Our target is a pirin-like protein from fungi, and our binder is a minibinder of 83 residues.

Target sequence: MPTYKPVKQTVVSTAQPEGAGATVRRSIGTHSLRNLDPFLMLDEFTVLQPAGFPDHPHRGFETVTYMLNGAMQHEDFAGHKGIIRPGDLQWMTAGRGIMHAEMPASDEPAHGLQLWVNLPKKDKMVKPRYQELLDKNVPRAQSPDGGVSVKVIAGESYGVKAAVLTYTPIIYLDVKMEPGKIFEQSIPENWTAFMYTLDGTVVVGSSATKVDPHTTVVLGEDGDTLKVESADKAHFVVIAGQKINEPIAQHGPFVLNDRSEIMQAFMDYEMGRNGFEGAAEWASKIGGRGGR

Starting binder: RRRYRRRLKEEKLPADEFSLDALLRLVSKFGDGLELVSLIANFGHYTAVFKSNGDTEVRVYYNPDDVDDDGEIDFFVMVYELE

Folding the sequences together gives this model.
């Protein structure tokens, strides 16, 4: 017998300007939801040329970019580059250090989700890596009646497993529902679990909580199953993960375990050492001289 | 030729007193005539770059939504100066 998780909290995200020419709706990462171990941030972004996210570093965690519309191009200090289009994803493990730029690559606004996933201390200094999947190559599942379609970015849904490897066990699903359908997803007890809604109204969990679009739905740790009922044709993501249970020190683009490690990260970045070799001299072609 | 010394400082401002003008006043102790020349946001994390007519550059890293229990925003400040 499944035990359905309750809704613990809902937070509606509002569109806010960020920098020069980007708009974000922040799910995780606000004052009211600062982070949900192992997750640090989730943004729904909309970016028009010439705005973007020019040359910037990361250390100690992962970023996952999932495109909904438009295109983003990326370039890093080691010469890795590419374009991600609607339905594509990039799972970037920054590990010991990445310096890169992420800029719109289409006339229509680039619209997507960026998730930040923490790494356990033992993995924060791993070599950087990329796992990039085209939309057509993202594993897909359906409910038995066909009324629920799932893209499995990480983890498993309806018997279909993701291709992406993770350092910590993670579920990341893009879920679309026809009206009047039921989505059920196994999520272990004591995992952090939340939803972010994009379109349509749904009813969530044992609490039968009604949720409109652009809402973060934090689930209780009790129970082993998420239940979602669609009132309308609906679209949302489901994100869950095993807790790391380690101290978090986060400052700027660095996420580590204590303040001394943060100070070391700033010095390594500025001096181009311990994973940031070449970063001080690097300027992307796509991002220009932002931040430098 | 020029050389740059690098110094890392930690600074705080109450969140309800934060503005770019307040930030400029805070960093002005590191050099005369500092002006904001760049402000970049990367998913909530900001880098503000201030430069003087002289040889001082100040980089400030902060997240305005990351407010501590005392109601303050933490700033990491990197100061570059010609030796």

The site has two main parts. One is a pocket built from the target's strands and loops, including Met41, Phe53, His56 and Trp116. The other is a helical face carrying Arg259, Met263, Phe266 and Glu270, beside the stretch from His251 to Pro253. Every structure and outcome here comes from computer prediction, with no laboratory assay behind it.

Each candidate mutates the current lead, our best binder so far, and is compared with it.

## Candidate 1

We begin with Phe43→Pro, and predicted binding is greatly reduced. Phe43, in a binder loop, reaches the target's Met41, Phe53 and Gln114, among others, while its backbone hydrogen-bonds to Glu18 and Arg26. Proline touches the target's Phe53, His56 and Trp116, but those bonds disappear, as does the one from binder Gly44 to target Glu18. The small ring probably cannot make up for these losses here.

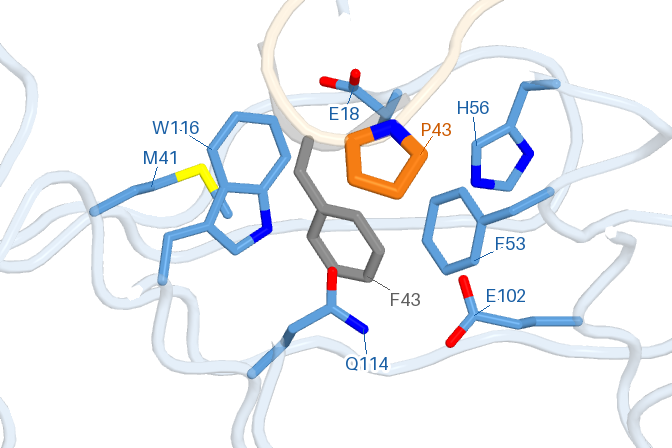
Phe43→Pro near target Met41, Phe53, His56 and Trp116, with the old side chain gray, the new one orange and target residues blue. Here and below, any dashes link polar atoms that lie close in one sampled model; a bond that most other predictions lack is treated as absent in the text.

## Candidate 2

With Leu8→Ile and Arg59→Met, predicted binding is essentially unchanged, so the starting design stays. Isoleucine rests against target Met263 just as leucine does. Methionine gives up arginine's hydrogen bond to the backbone of target Gly291, but also removes a positive charge near target Arg292. Those effects may offset each other.

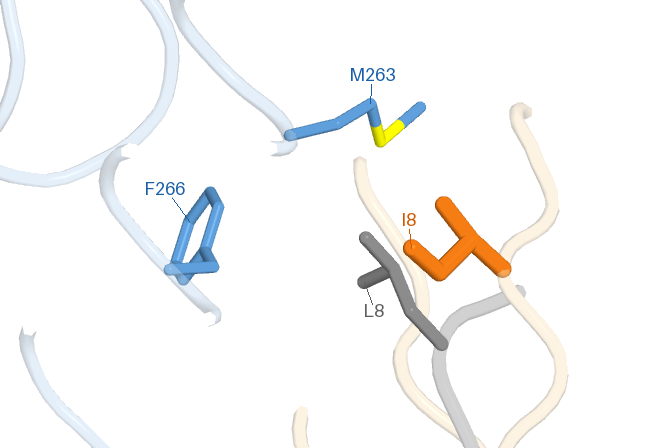
Leu8→Ile beside target Met263 and Phe266.

## Candidate 3

Gly44→Met with Arg59→Gln ranks far lower. Binder Gly44 normally hydrogen-bonds through its backbone to target Glu18, and a long side chain might crowd this loop. But the candidate has no reliable placement on the target, so we cannot trace new contacts or separate the mutations.

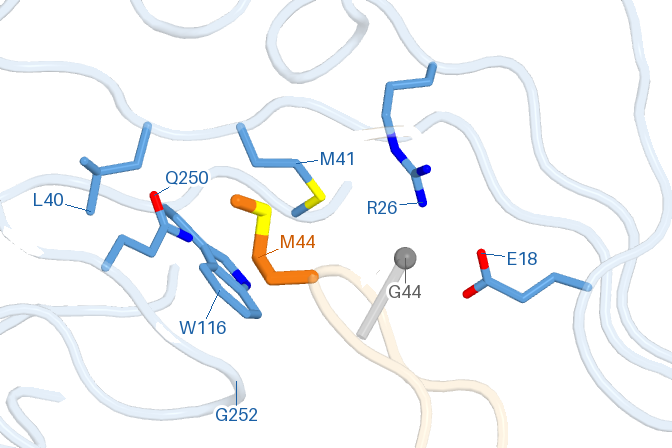
Gly44→Met overlaid on the earlier design's pose, near target Glu18, Arg26 and Trp116.

## Candidate 4

Phe76→Met, on its own, is predicted to boost binding and gives us a new lead. From the binder's fifth strand, methionine keeps phenylalanine's contacts with target His251, Met263 and Phe266, while letting go of Ile262. Nothing new is touched, so the contacts alone don't explain the gain. Perhaps a flexible hydrophobic chain settles against this helix more easily than a rigid ring.

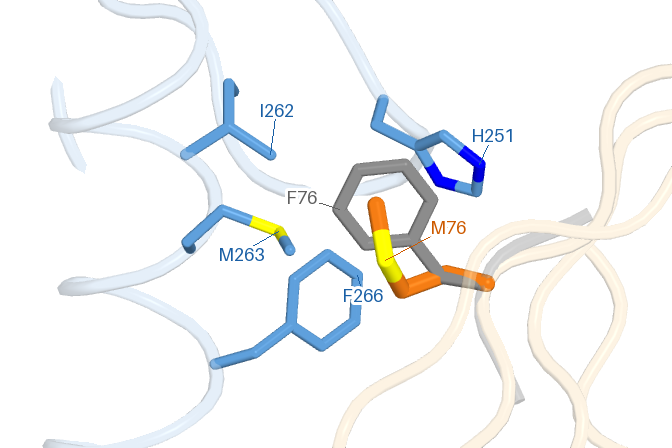
Phe76→Met among target His251, Ile262, Met263 and Phe266.

## Candidate 5

Next come Ala41→Val, Gly44→Val, Asp65→Pro and Val67→Ile, which together rank lower. Val41 only grazes the target, and Ile67 keeps the backbone bond to target Arg34. Val44 meets target Trp116 and Gly252 but loses the bond to Glu18. The salt bridges from binder Asp65 and Asp66 to target Arg26 and Arg34 also go. New polar contacts from binder Asn63 and Asp69 apparently fail to compensate.

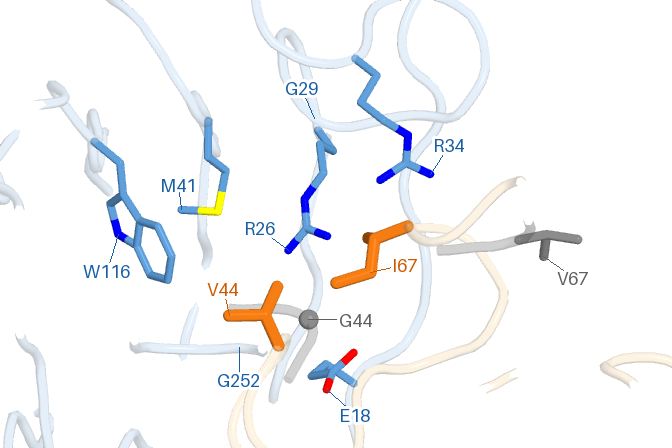
Gly44→Val and Val67→Ile, with target Glu18, Arg34, Trp116 and Gly252.

## Candidate 6

The pair His45→Phe and Met76→Trp is predicted to diminish binding. Phenylalanine lies against target Trp116 and Gly252, as histidine does. Tryptophan keeps methionine's partners, regains target Ile262 and hydrogen-bonds to His251. So more contact need not mean a better rank. Bulk at 76 or lost polarity at 45 could be responsible.

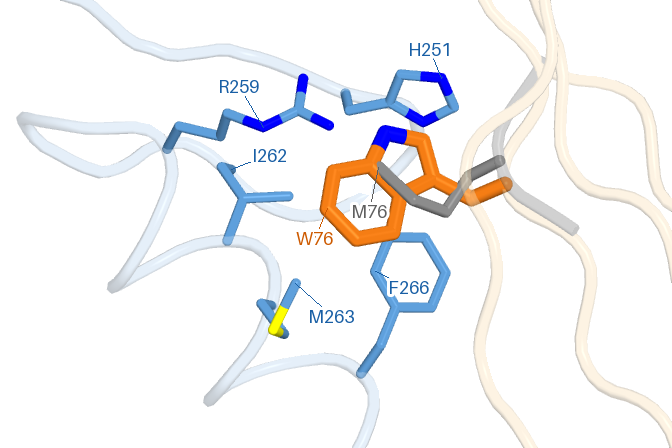
Met76→Trp facing target His251, Ile262, Met263 and Phe266.

## Candidate 7

Combine Leu8→Lys, Ala41→His, Asp65→Glu and Phe75→Ser, and predicted binding drops sharply. No dependable pose emerges. In the current lead, Leu8 covers target Met263 and Phe266, Asp65 pairs with target Arg26, and Ala41 and Phe75 make only glancing contact. A charge on that hydrophobic patch is one plausible cause among several.

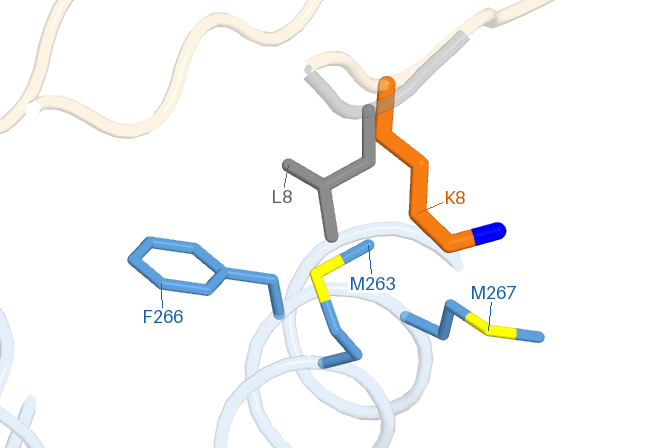
Leu8→Lys beside target Met263, Phe266 and Met267.

## Candidate 8

With Asn42→Leu and Arg59→Lys, the binder is predicted to bind more weakly. Lysine preserves the salt bridge to target Glu270 that Arg59 makes in the current lead. Leucine still lies against target Phe53 and His56, but cannot supply asparagine's hydrogen bond to His56. That loss may matter in this setting, although lysine could contribute too.

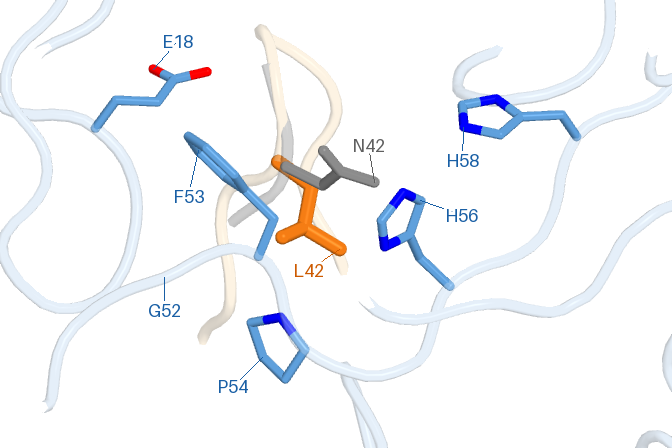
Asn42→Leu near target Phe53, Pro54 and His56.

## Candidate 9

Arg59→Gln together with Met76→Glu ranks far lower. Gln59 loses the salt bridge to target Glu270. Glu76 hydrogen-bonds to target His251 but abandons Met263 and Phe266, and binder Tyr61 and Met78 lose their contacts with target Glu270. Despite some new contacts elsewhere, placing a carboxylate against this greasy face is probably costly.

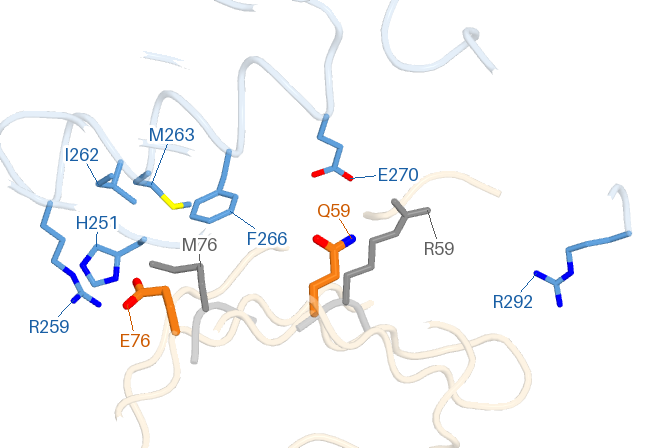
Met76→Glu and Arg59→Gln, with target His251, Met263, Phe266 and Glu270.

## Candidate 10

Asn42→Asp and Asp66→Gln leave predicted binding about where it was, and the current lead stays. Asp42 retains the hydrogen bond to target His56, though it loses Phe53 and sits near the like charge of Glu102. Gln66 gives up the salt bridge to target Arg34, while binder His45 gains a bond to the backbone of target Gly252. The Arg34 bridge therefore looks dispensable here.

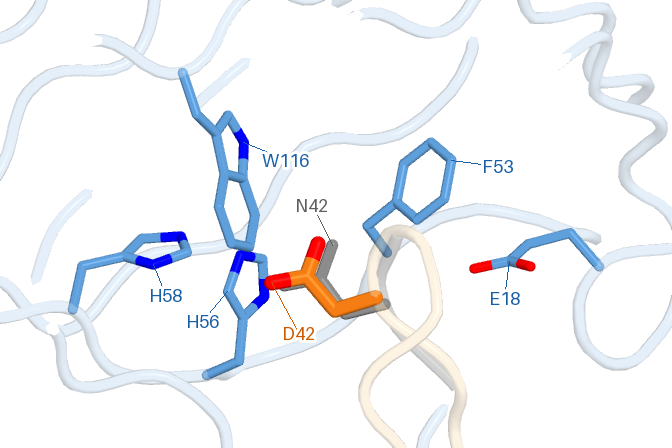
Asn42→Asp near target Phe53 and His56.

## Candidate 11

Now take Leu8→Trp, Glu10→Asp, His45→Ser and Asp74→Glu: predicted binding is reduced. Trp8 still covers target Met263 and Phe266, Asp10 keeps the salt bridge to target Arg259, and Glu74 adds another. However, the shorter Asp10 no longer lies along Arg259, and Ser45 no longer reaches target Trp116. Thinner packing may outweigh the added charge pair.

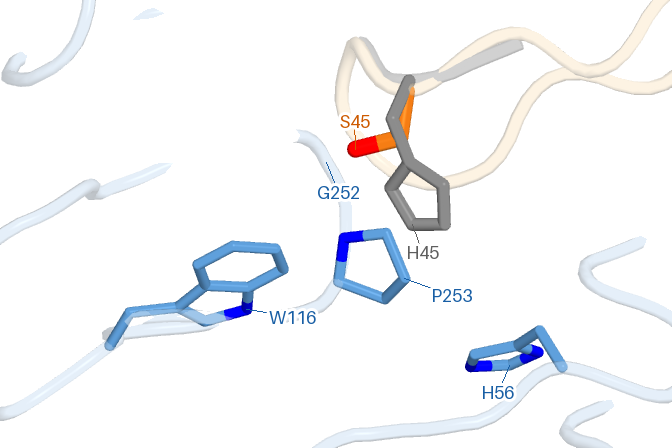
His45→Ser beside target Trp116, Gly252 and Pro253.

## Candidate 12

Glu57→Thr with Tyr61→Trp ranks higher, and both mutations are carried forward. Binder position 57 makes no lasting contact with either residue. At 61, on the same strand, tyrosine touches target Phe266 and hydrogen-bonds to Glu270. Tryptophan gives up that bond and spans target Phe266 and Tyr269. Broader aromatic packing is the likelier explanation, though Thr57 could help indirectly.

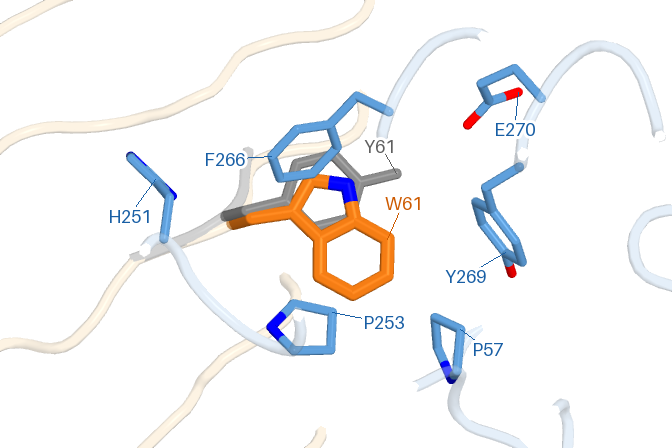
Tyr61→Trp among target Pro253, Phe266, Tyr269 and Glu270.

## Candidate 13

For Ile40→Thr, predicted binding is much the same, and we keep isoleucine. Threonine, also branched but smaller and more polar, holds on to target Pro54 and Gly290 while losing Gly291. This spot on the binder's second strand seems to tolerate some polarity.

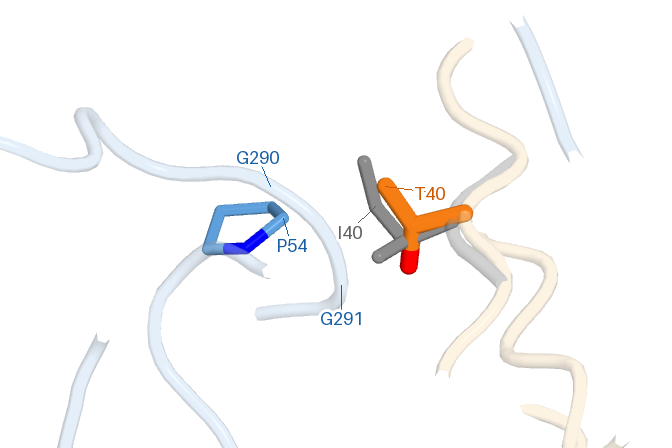
Ile40→Thr near target Pro54, Gly290 and Gly291.

## Candidate 14

Here we have Asn42→Leu, Phe43→Pro, Phe75→Leu and Tyr80→Lys. The combination is predicted to bind more tightly and becomes the current lead. Leu42 loses the hydrogen bond to target His56 but now lies across Phe53, Pro54 and His56. Pro43 trades phenylalanine's reach toward target Met41 and Gln114 for contact with His56 and Trp116, keeping Phe53. The loop's backbone bonds to target Glu18 are lost.

Leu75 only brushes target His251, as phenylalanine did. Lys80 surrenders tyrosine's hydrogen bond to target Glu270, while binder Arg6 gains a salt bridge there.

Notice that Pro43 ranked far lower alone, and Leu42 ranked lower alongside Lys59. They may fit the pocket better as a pair, but the other mutations and the changed background prevent us from assigning credit.

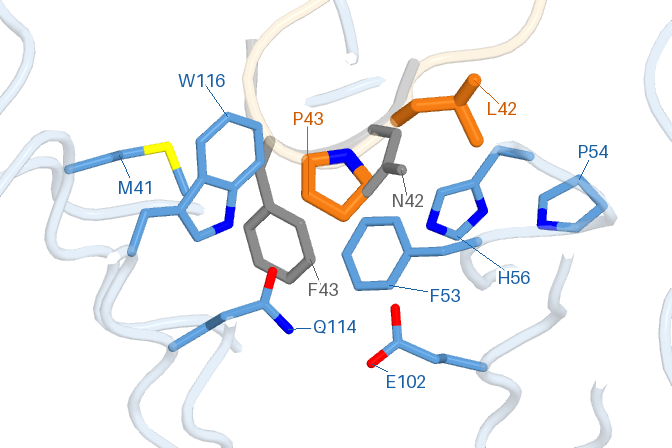
Phe43→Pro and Asn42→Leu, with target Phe53, Pro54, His56 and Trp116.

## Candidate 15

With Leu8→Asp, Ile40→Gln, Arg59→Tyr and Val67→Asp, the binder ranks far lower, and its position on the target is uncertain. In the current lead, Leu8 covers target Met263, Phe266 and Met267, Ile40 meets Pro54, Arg59 grazes Gly291, and Val67 bonds through its backbone to Arg34. As in candidate 7, charge at binder position 8 is a suspect, but it is never tested alone.

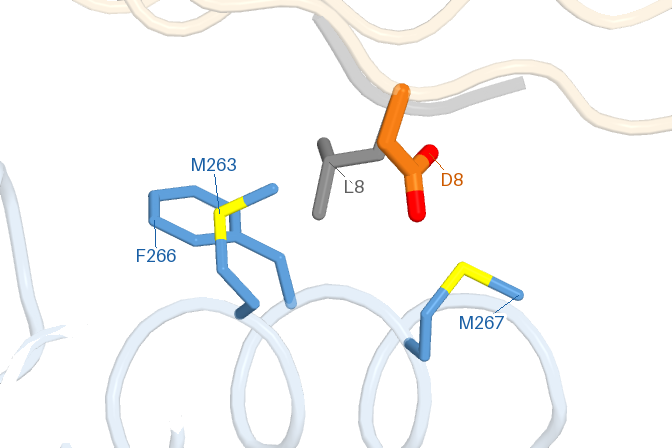
Leu8→Asp overlaid on the earlier design's pose, beside target Met263, Phe266 and Met267.

## Candidate 16

Ala41→Leu and Arg59→Gln are predicted to weaken binding. Leucine touches target Glu18, as alanine does, and Gln59 loses arginine's faint contact with target Gly291. Polar contacts appear elsewhere, but binder Trp61 loses target Pro253 and Tyr269, and binder Met78 loses target Met267. The larger side chain at 41 may shift the binder and loosen that packing, though Gln59 could also be involved.

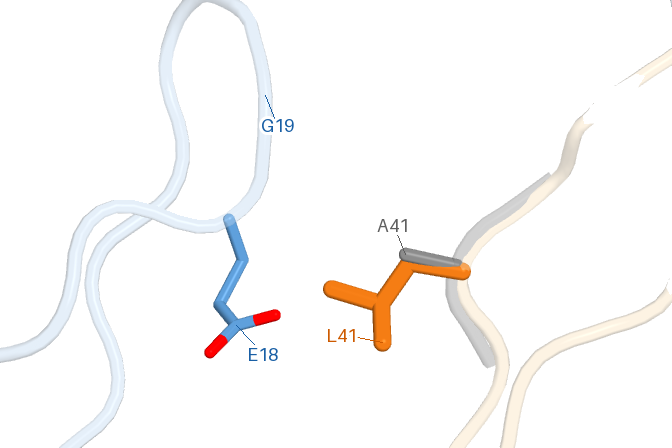
Ala41→Leu beside target Glu18 and Gly19.

## What this target wants

The best design is candidate 14, which ranks far higher than the start and has a confidently predicted interface. It carries Asn42→Leu, Phe43→Pro, Glu57→Thr, Tyr61→Trp, Phe75→Leu, Phe76→Met and Tyr80→Lys.

Final binder: RRRYRRRLKEEKLPADEFSLDALLRLVSKFGDGLELVSLIALPGHYTAVFKSNGDTTVRVWYNPDDVDDDGEIDLMVMVKELE

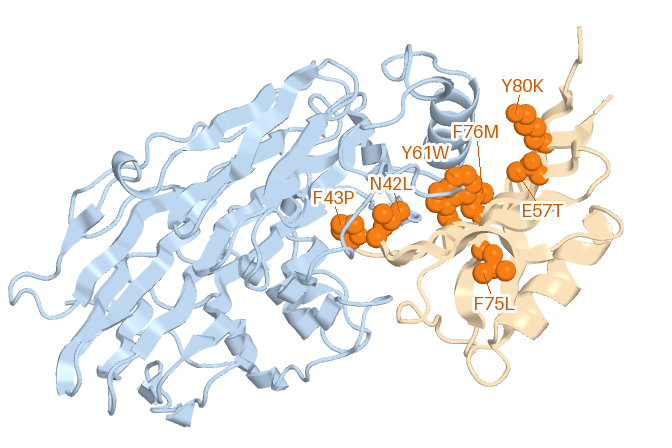
The final complex, with the target pale blue, the binder pale orange and side chains that differ from the start as orange spheres.

So what do the predictions favor? On the target's helical face, around Met263, Phe266, Met267 and Tyr269, they favor hydrophobic cover: leucine or isoleucine at binder position 8, a broad aromatic ring at 61, and flexible methionine at 76, with Met78 alongside. Met76 is the only improvement isolated to a single mutation.

In the pocket, they favor binder Leu42 and Pro43 against target Phe53, His56 and Trp116, but only in the combination we saw. Nearby, they lean toward keeping the small Ala41 and Gly44, along with His45. Around the edges, binder Arg6, Glu10, Asp65 and Asp66 pair with target Glu270, Arg259, Arg26 and Arg34 respectively, although the last pairing appears optional.

The predictions argue against introducing Pro43 alone. More tentatively, because these mutations came in groups, they discourage charge at binder positions 8 and 76, tryptophan at 76, larger residues at 41 and 44, and glutamine at 59. Added hydrogen bonds and salt bridges do not rescue the candidates that give up packing on the helical face.